Engineer: The binder covers a surface made mostly of strands, with loops at its edge, on the IPT/TIG domain of contact site A protein from Dictyostelium discoideum.

Target: PTITAVSNGKFGVPTYITITGTGFTGTPVVTIGGQTCDPVIVANTASLQCQFSAQLAPGNSNFDVIVKVGGVPSTGGNGLFKYT

Starting minibinder, 94 residues: MNEYEQIIAFLKAMIAALGSGNPEQIKSIKRGVRSVRADLRVMNFPDSVFRKLDRAARSDDMKEMRSILMSILSDVKRVARARGESADGDDSSS

A model of the two together, with the target as the first chain:
Amino acid sequence: PTITAVSNGKFGVPTYITITGTGFTGTPVVTIGGQTCDPVIVANTASLQCQFSAQLAPGNSNFDVIVKVGGVPSTGGNGLFKYT
Amino acid sequence: MNEYEQIIAFLKAMIAALGSGNPEQIKSIKRGVRSVRADLRVMNFPDSVFRKLDRAARSDDMKEMRSILMSILSDVKRVARARGESADGDDSSS
């Protein structure tokens, strides 16, 4: 799978994350900065949403987003998640 | 995206997933319903919306769940517009 866009989060509140890309099939596993984003809802092969309830360290600039489909990690998601 | 737009997008994703007929997402969708319920409680939504969320969480029928979620989506859009928030889509028909 590939990632082309990730929506921004807000520090201090759970955020619903929109991930745009390709190859979103089955039941993907999503992590942001090493923390699970769940539940994951796959709208179609190019779009999924998940709820990110974990809080990452806000002093860091950007966090990697990984979507695994059938154990295969995505490309393109490095550094795409940030707090606004 | 404001909080209303995020919830609307999440609801649309759940509706789309139920429309695919793949039952493997039902557990994830029910967890998503609980997450939306918690957020809407903080946002002071009317009690009728919570009864719909509870019905969707208890349903064993994907078509029923989808229908309930479509009604909830309509309610969220209506409340967002009434509070002066942007909402995805200008849909006056339900």
């Amino acid at each position: 799978p590939t990632i082309t866009a990730v929506s921004n989060g807000k520090f201090g509140v759970p955020t619903y994350i929109t991930i745009t890309g390709t190859g979103f099939t089955g039941t993907p596993v999503v992590t942001i900065g090493g923390q699970t984003c769940d539940p994951v809802i796959v709208a179609n092969t190019a779009s999924l949403q998940c709820q990110f309830s974990a809080q990452l360290a806000p002093g860091n600039s950007n966090f990697d987003v990984i979507v695994k489909v059938g154990g295969v990690p995505s490309t393109g998601g490095n550094g795409l998640f940030k707090y606004t | 995206m404001n909080e209303y737009e995020q919830i609307i997008a999440f609801l649309k994703a759940m509706i789309a997933a139920l429309g695919s007929g793949n039952p493997e997402q039902i557990k994830s969708i029910k967890r998503g319903v609980r997450s939306v319920r918690a957020d809407l409680r903080v946002m002071n939504f009317p009690d009728s919306v919570f009864r719909k969320l509870d019905r969707a969480a208890r349903s064993d029928d994907m078509k029923e769940m989808r229908s309930i979620l479509m009604s909830i989506l309509s309610d969220v859009k209506r409340v967002a517009r009434a509070r002066g928030e942007s909402a995805d889509g200008d849909d006056s028909s339900s």

Analyst: Its first two helices lie across target Tyr16, Gln49 and the stretch from Pro39 to Ala43. All structures and binding effects here are predictions from modelled interfaces, not measurements.

Engineer: Do the binder mutations I7V and A16G make it stick better?

Analyst: No, predicted binding is worse. Both shorten first-helix side chains, loosening contact with target Tyr16 and Ala43 respectively. Glycine may also destabilize the helix.

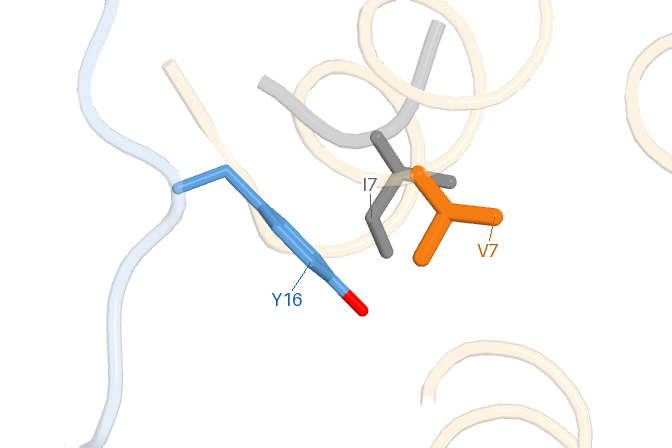
I7V beside Tyr16, with the old side chain gray, the new orange and target residues blue. Only one of the repeated predictions is pictured each time, with dashes for its possible hydrogen bonds; only those that persist from model to model count as bonds in the text.

Engineer: How would F10V with A16W change engagement?

Analyst: Predicted engagement weakens. Tryptophan still meets target Ala43, but valine keeps only Tyr16, whereas the first helix's Phe10 also reaches target Ile41, Gln49 and Cys50. That lost reach probably matters.

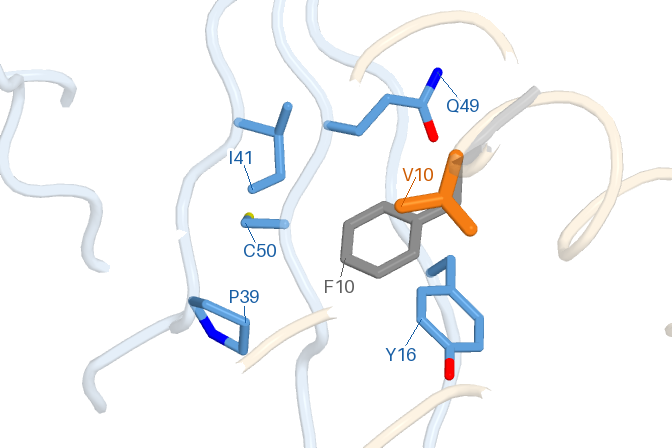
F10V with target Tyr16, Ile41 and Gln49.

Engineer: Are Q6R, A13L and A17G together bad news?

Analyst: Yes, very bad for predicted binding, with no reliable placement. In the parent sequence's first helix, Gln6 hydrogen-bonds to target Tyr16's backbone, Ala13 rests against target Ile41 and Gln49, and Ala17 grazes the surface. Leucine may be too bulky.

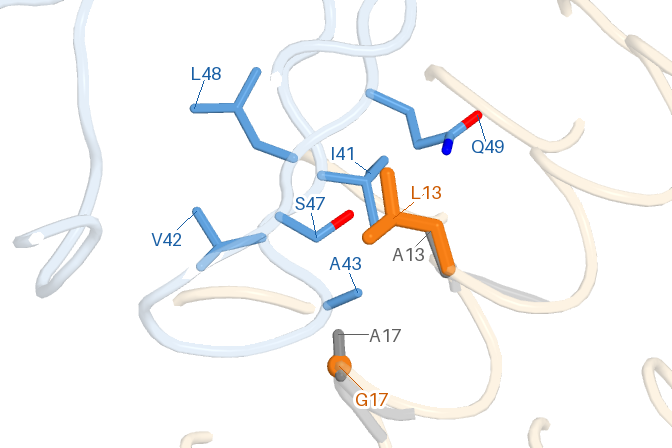
A13L and A17G overlaid on the earlier pose, near target Ile41, Val42 and Gln49.

Engineer: Do F10I, A13L and M14W improve sticking?

Analyst: No, predicted binding is far worse, and the pose is uncertain. All three original residues touch target Ile41, so reshaping them together plausibly spoils a hydrophobic fit.

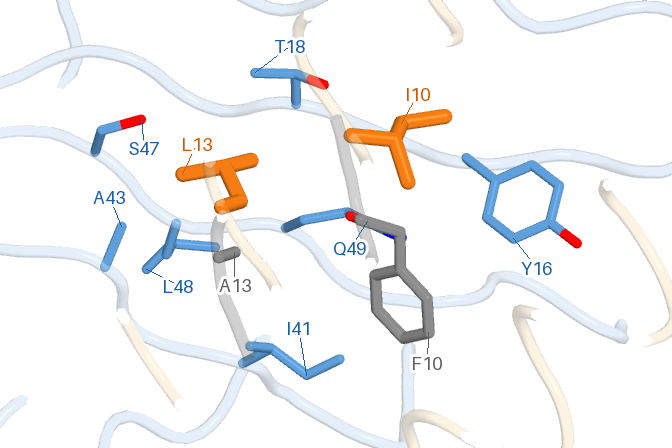
F10I and A13L near target Tyr16, Ile41 and Gln49.

Engineer: What do F10L, A13V and E24S do to engagement?

Analyst: Modelled engagement weakens sharply, without a dependable pose. Glu24, on the second helix, only skims target Thr27, so losing the ring and enlarging Ala13 are likelier causes.

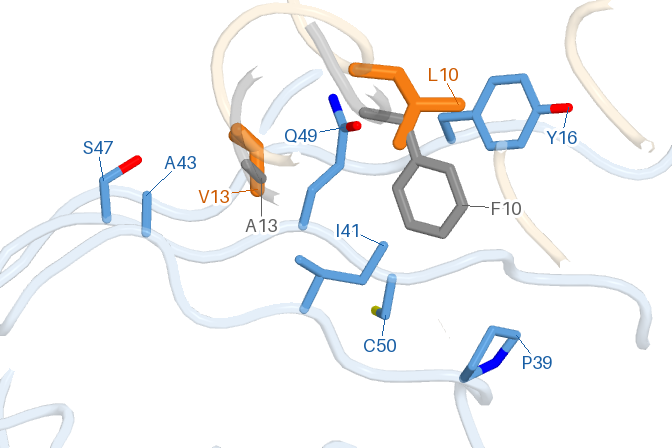
F10L and A13V near target Tyr16, Ile41 and Gln49.

Engineer: Is A9G with A17I bad news?

Analyst: Yes, the predicted loss is large. Position 9 still grazes target Gln49. Isoleucine settles against target Val42, but binder Ala13 loses Gln49 and Ala16 loses Ala43, suggesting it displaces the first helix.

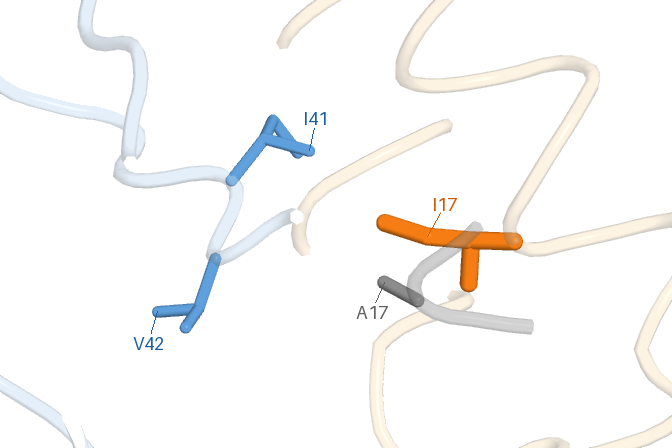
A17I beside target Ile41 and Val42.

Engineer: Does the variant with A16S, Q25M and G32I stick better?

Analyst: No, predicted binding is much worse. Serine hydrogen-bonds to target Ala43's backbone. On the second helix, methionine trades a bond to target Val42's backbone for contact with Ile41, which isoleucine also covers along with Pro39. Binder Phe10 and Ala13 lose Ile41, perhaps crowded out.

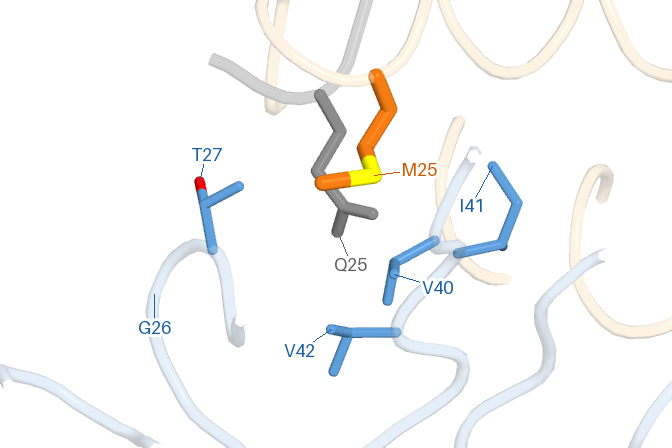
Q25M near target Ile41 and Val42.

Engineer: How would I7R, A16M and S28N change engagement?

Analyst: Predicted engagement strengthens, and this becomes the parent sequence. Arginine and methionine keep the contacts with target Tyr16 and Ala43. On the second helix, where serine made glancing contact, asparagine rests on target Pro39 and hydrogen-bonds to Val40's backbone. Its amide suits an exposed strand edge, though no mutation is isolated.

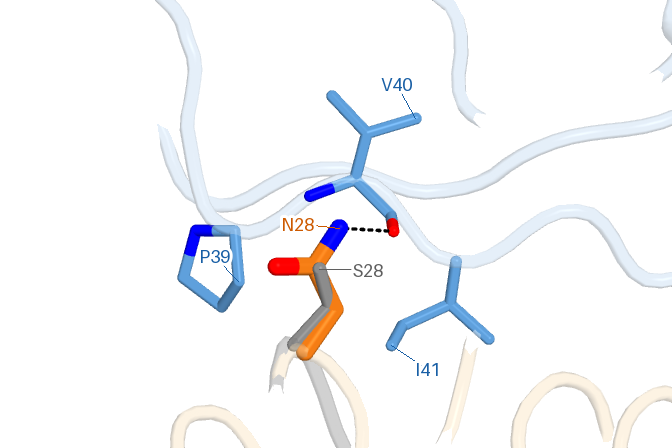
S28N beside target Pro39, Val40 and Ile41.

Engineer: Are F10Y and N28Y bad news?

Analyst: Yes, predicted binding falls steeply. Tyr10 keeps phenylalanine's partners, while Tyr28 lies against target Thr27 and Pro39 without bonding to Val40. That loss, or the added hydroxyl at 10, could be responsible.

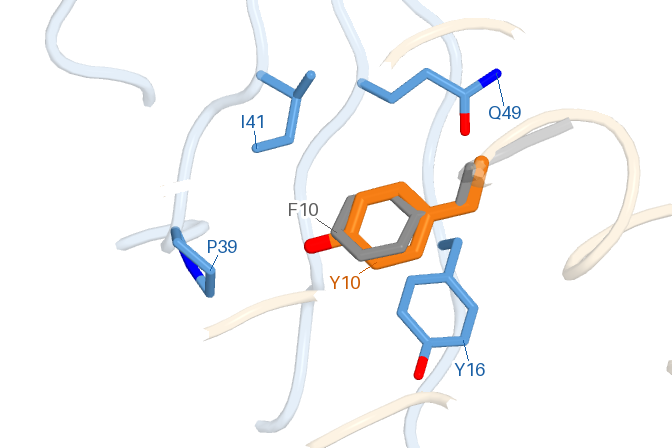
F10Y among target Tyr16, Ile41 and Gln49.

Engineer: Do Q25Y and N28S help it stick?

Analyst: No, predicted binding is worse. Tyrosine touches target Val42 without glutamine's backbone bond, and serine keeps the Val40 bond but loses Pro39. Each amide seems to supply both bonding and packing.

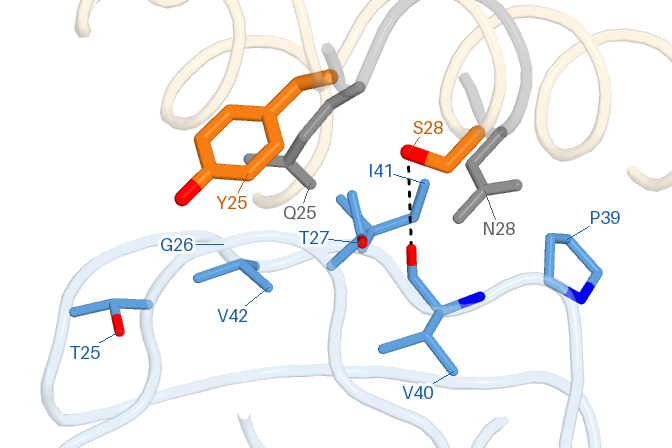
Q25Y and N28S near target Pro39, Val40 and Val42.

Engineer: How does engagement respond to F10M, A17W and E24R?

Analyst: It weakens greatly in the prediction, with no trustworthy placement. Ala17 and Glu24 only brush the target in the parent sequence. Tryptophan may not fit, and flexible methionine may replace the flat ring poorly.

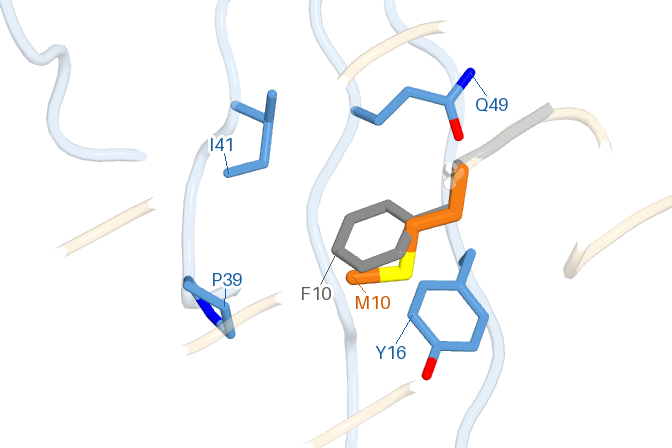
F10M overlaid on the earlier pose, near target Tyr16, Ile41 and Gln49.

Engineer: Is A17F with N28I bad news?

Analyst: Yes, very bad for predicted binding, and the pose is unresolved. Isoleucine's side chain cannot hydrogen-bond to target Val40, and phenylalanine adds bulk near Val42.

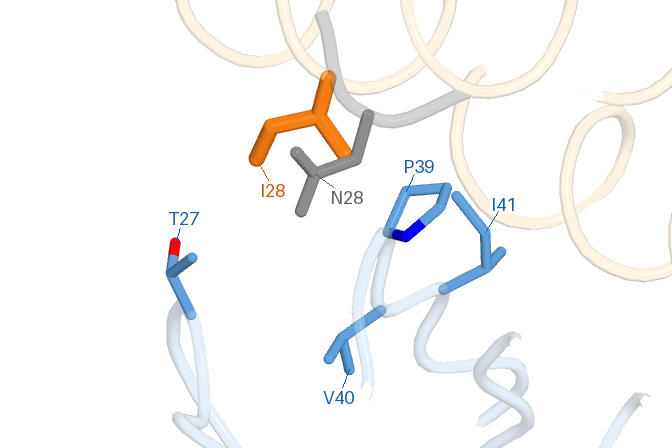
N28I near target Pro39, Val40 and Ile41.

Engineer: Would Q6A and A17L make it stick better?

Analyst: No, expected binding is far worse, with no convincing pose. Alanine removes the side chain that meets target Thr15 and Tyr16. Leucine again enlarges position 17, where I suspect room is scarce.

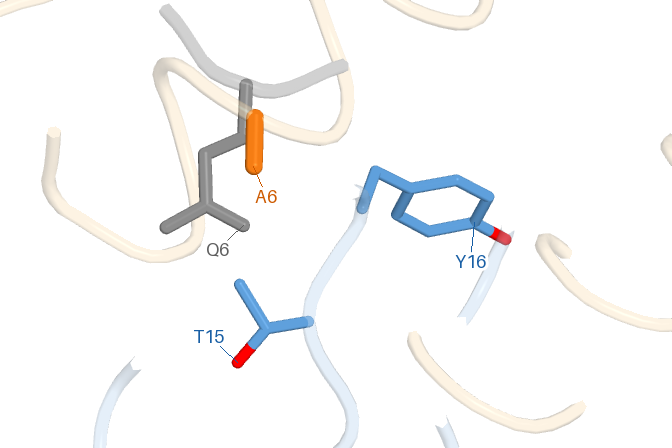
Q6A beside target Thr15 and Tyr16.

Engineer: How would A9T and A13Q affect engagement?

Analyst: Modelled engagement weakens. Threonine still skims target Gln49, while glutamine adds a bond to target Ile41's backbone and touches Ala43 and Leu48. Binder Gln6 loses its Tyr16 bond and Ile29 loses Ile41, so the extra bulk may shift the binder.

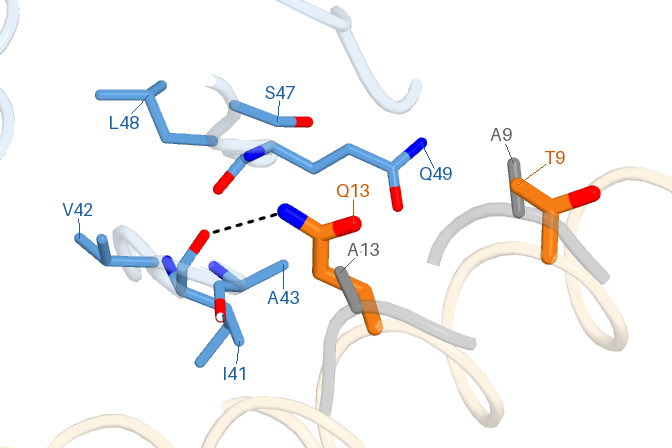
A13Q and A9T near target Ile41, Ala43 and Gln49.

Engineer: Is Q6E with A9T bad news?

Analyst: No, it's good news for predicted binding, and this becomes the parent sequence. Glutamate gives up the bond to target Tyr16 and most contact with Thr15, threonine grazes target Thr18 and Gln49, and binder Ile29 loses Ile41. These contacts don't explain the gain.

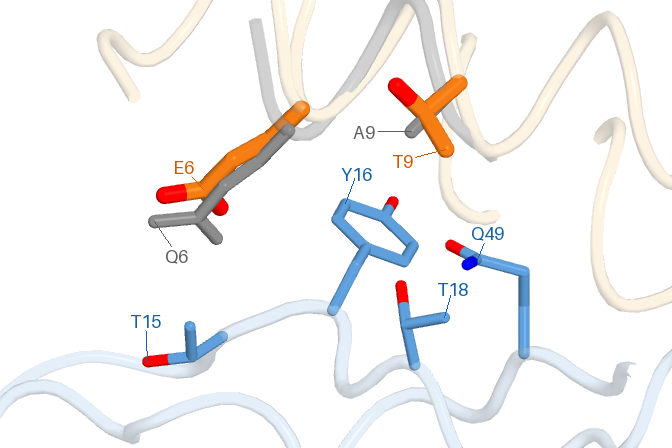
Q6E and A9T near target Thr15, Tyr16, Thr18 and Gln49.

Engineer: Do D39V and V79I improve sticking?

Analyst: No, predicted binding is far worse. Valine cannot make the hydrogen bond that second-helix Asp39 forms with target Tyr16. Position 79, on the fourth helix, has no lasting target contact either way.

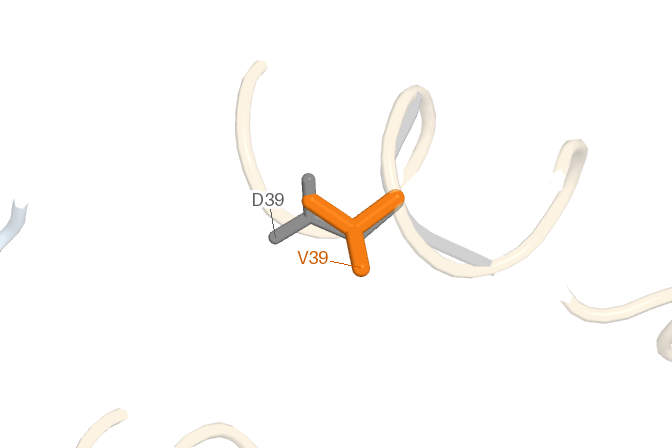
D39V, with the old binder overlaid on the new pose and no target residue close enough to draw.

Engineer: What happens to engagement with N22D, D39V and S93D?

Analyst: Predicted engagement weakens sharply. Of the loop positions, 22 now brushes target Gly26 and 93 remains uninvolved. The bond to target Tyr16 disappears again, making D39V the common suspect.

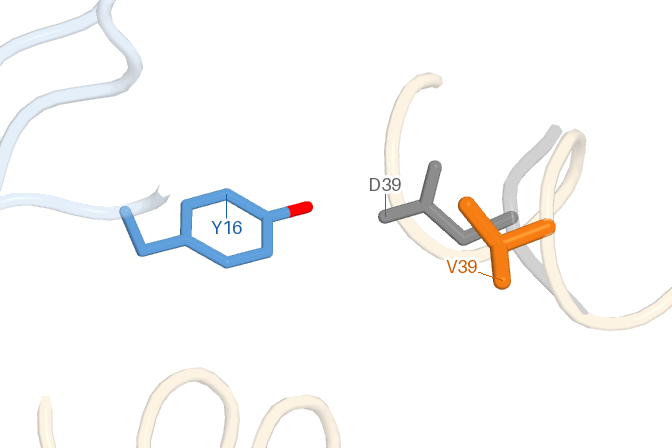
D39V near target Tyr16.

Engineer: Are R7T, Q25K and N28S bad news?

Analyst: Yes, predicted binding drops greatly. Threonine hardly reaches target Tyr16, and lysine and serine lose the backbone bonds to target Val42 and Val40. Binder Ser35 also loses its Tyr16 bond, and first-helix gains apparently cannot compensate.

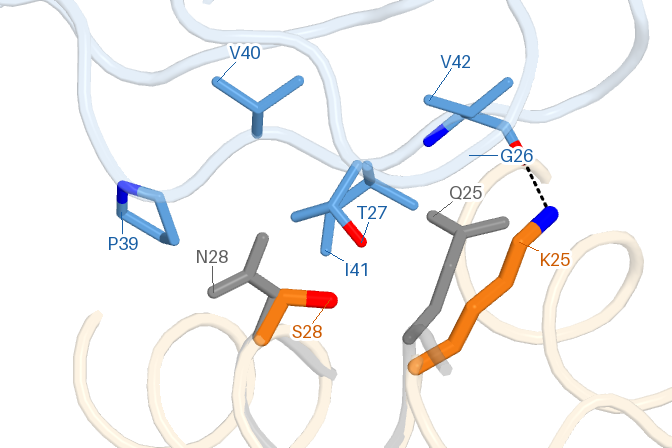
Q25K and N28S near target Pro39, Val40 and Val42.

Engineer: Do E24G, Q25R and D39T make it stick better?

Analyst: No, predicted binding is much worse. Threonine preserves the bond to target Tyr16, but glycine loses touch with the target, arginine bonds to target Gly26's backbone instead of Val42's, and binder Asn28 leaves Pro39. The second helix may sit less well.

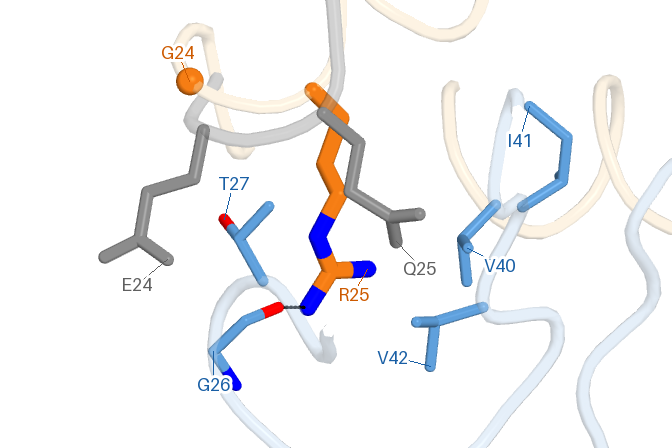
Q25R and E24G near target Gly26, Thr27 and Val42.

Engineer: Which design comes out best?

Analyst: The one carrying Q6E, I7R, A9T, A16M and S28N. Its interface is confidently modelled, and its predicted binding is far better than the starting design's.

Final sequence: MNEYEERITFLKAMIMALGSGNPEQIKNIKRGVRSVRADLRVMNFPDSVFRKLDRAARSDDMKEMRSILMSILSDVKRVARARGESADGDDSSS

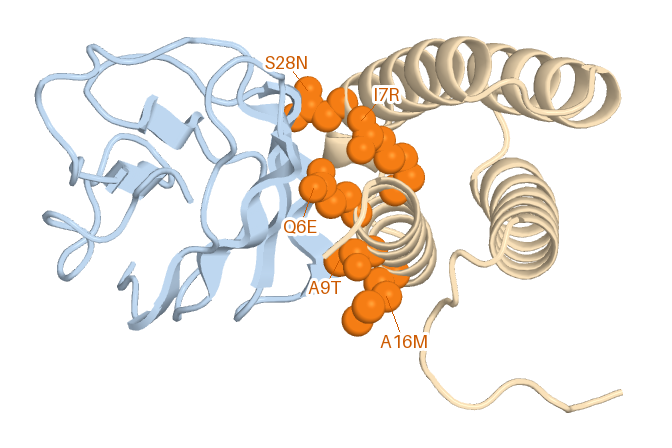
The final complex, with target pale blue, binder pale orange and side chains differing from the start as orange spheres.

Engineer: What does this target want from a binder?

Analyst: The predictions favor a first helix that packs closely: Phe10 spanning target Tyr16, Ile41 and Gln49, with Arg7 on Tyr16, Met14 on Ile41 and Met16 on Ala43. From the second helix they favor polar side chains: Gln25 and Asn28 bonding to the backbone of target Val42 and Val40, Ser35 to Tyr16 and Gln51, and Asp39 to Tyr16. Binder Arg31 rests on target Pro39.

They disfavor replacing binder Phe10, Gln25 or Asn28, putting valine at 39, or enlarging Ala13 or Ala17. Since mutations always come in groups here, each preference is an inference.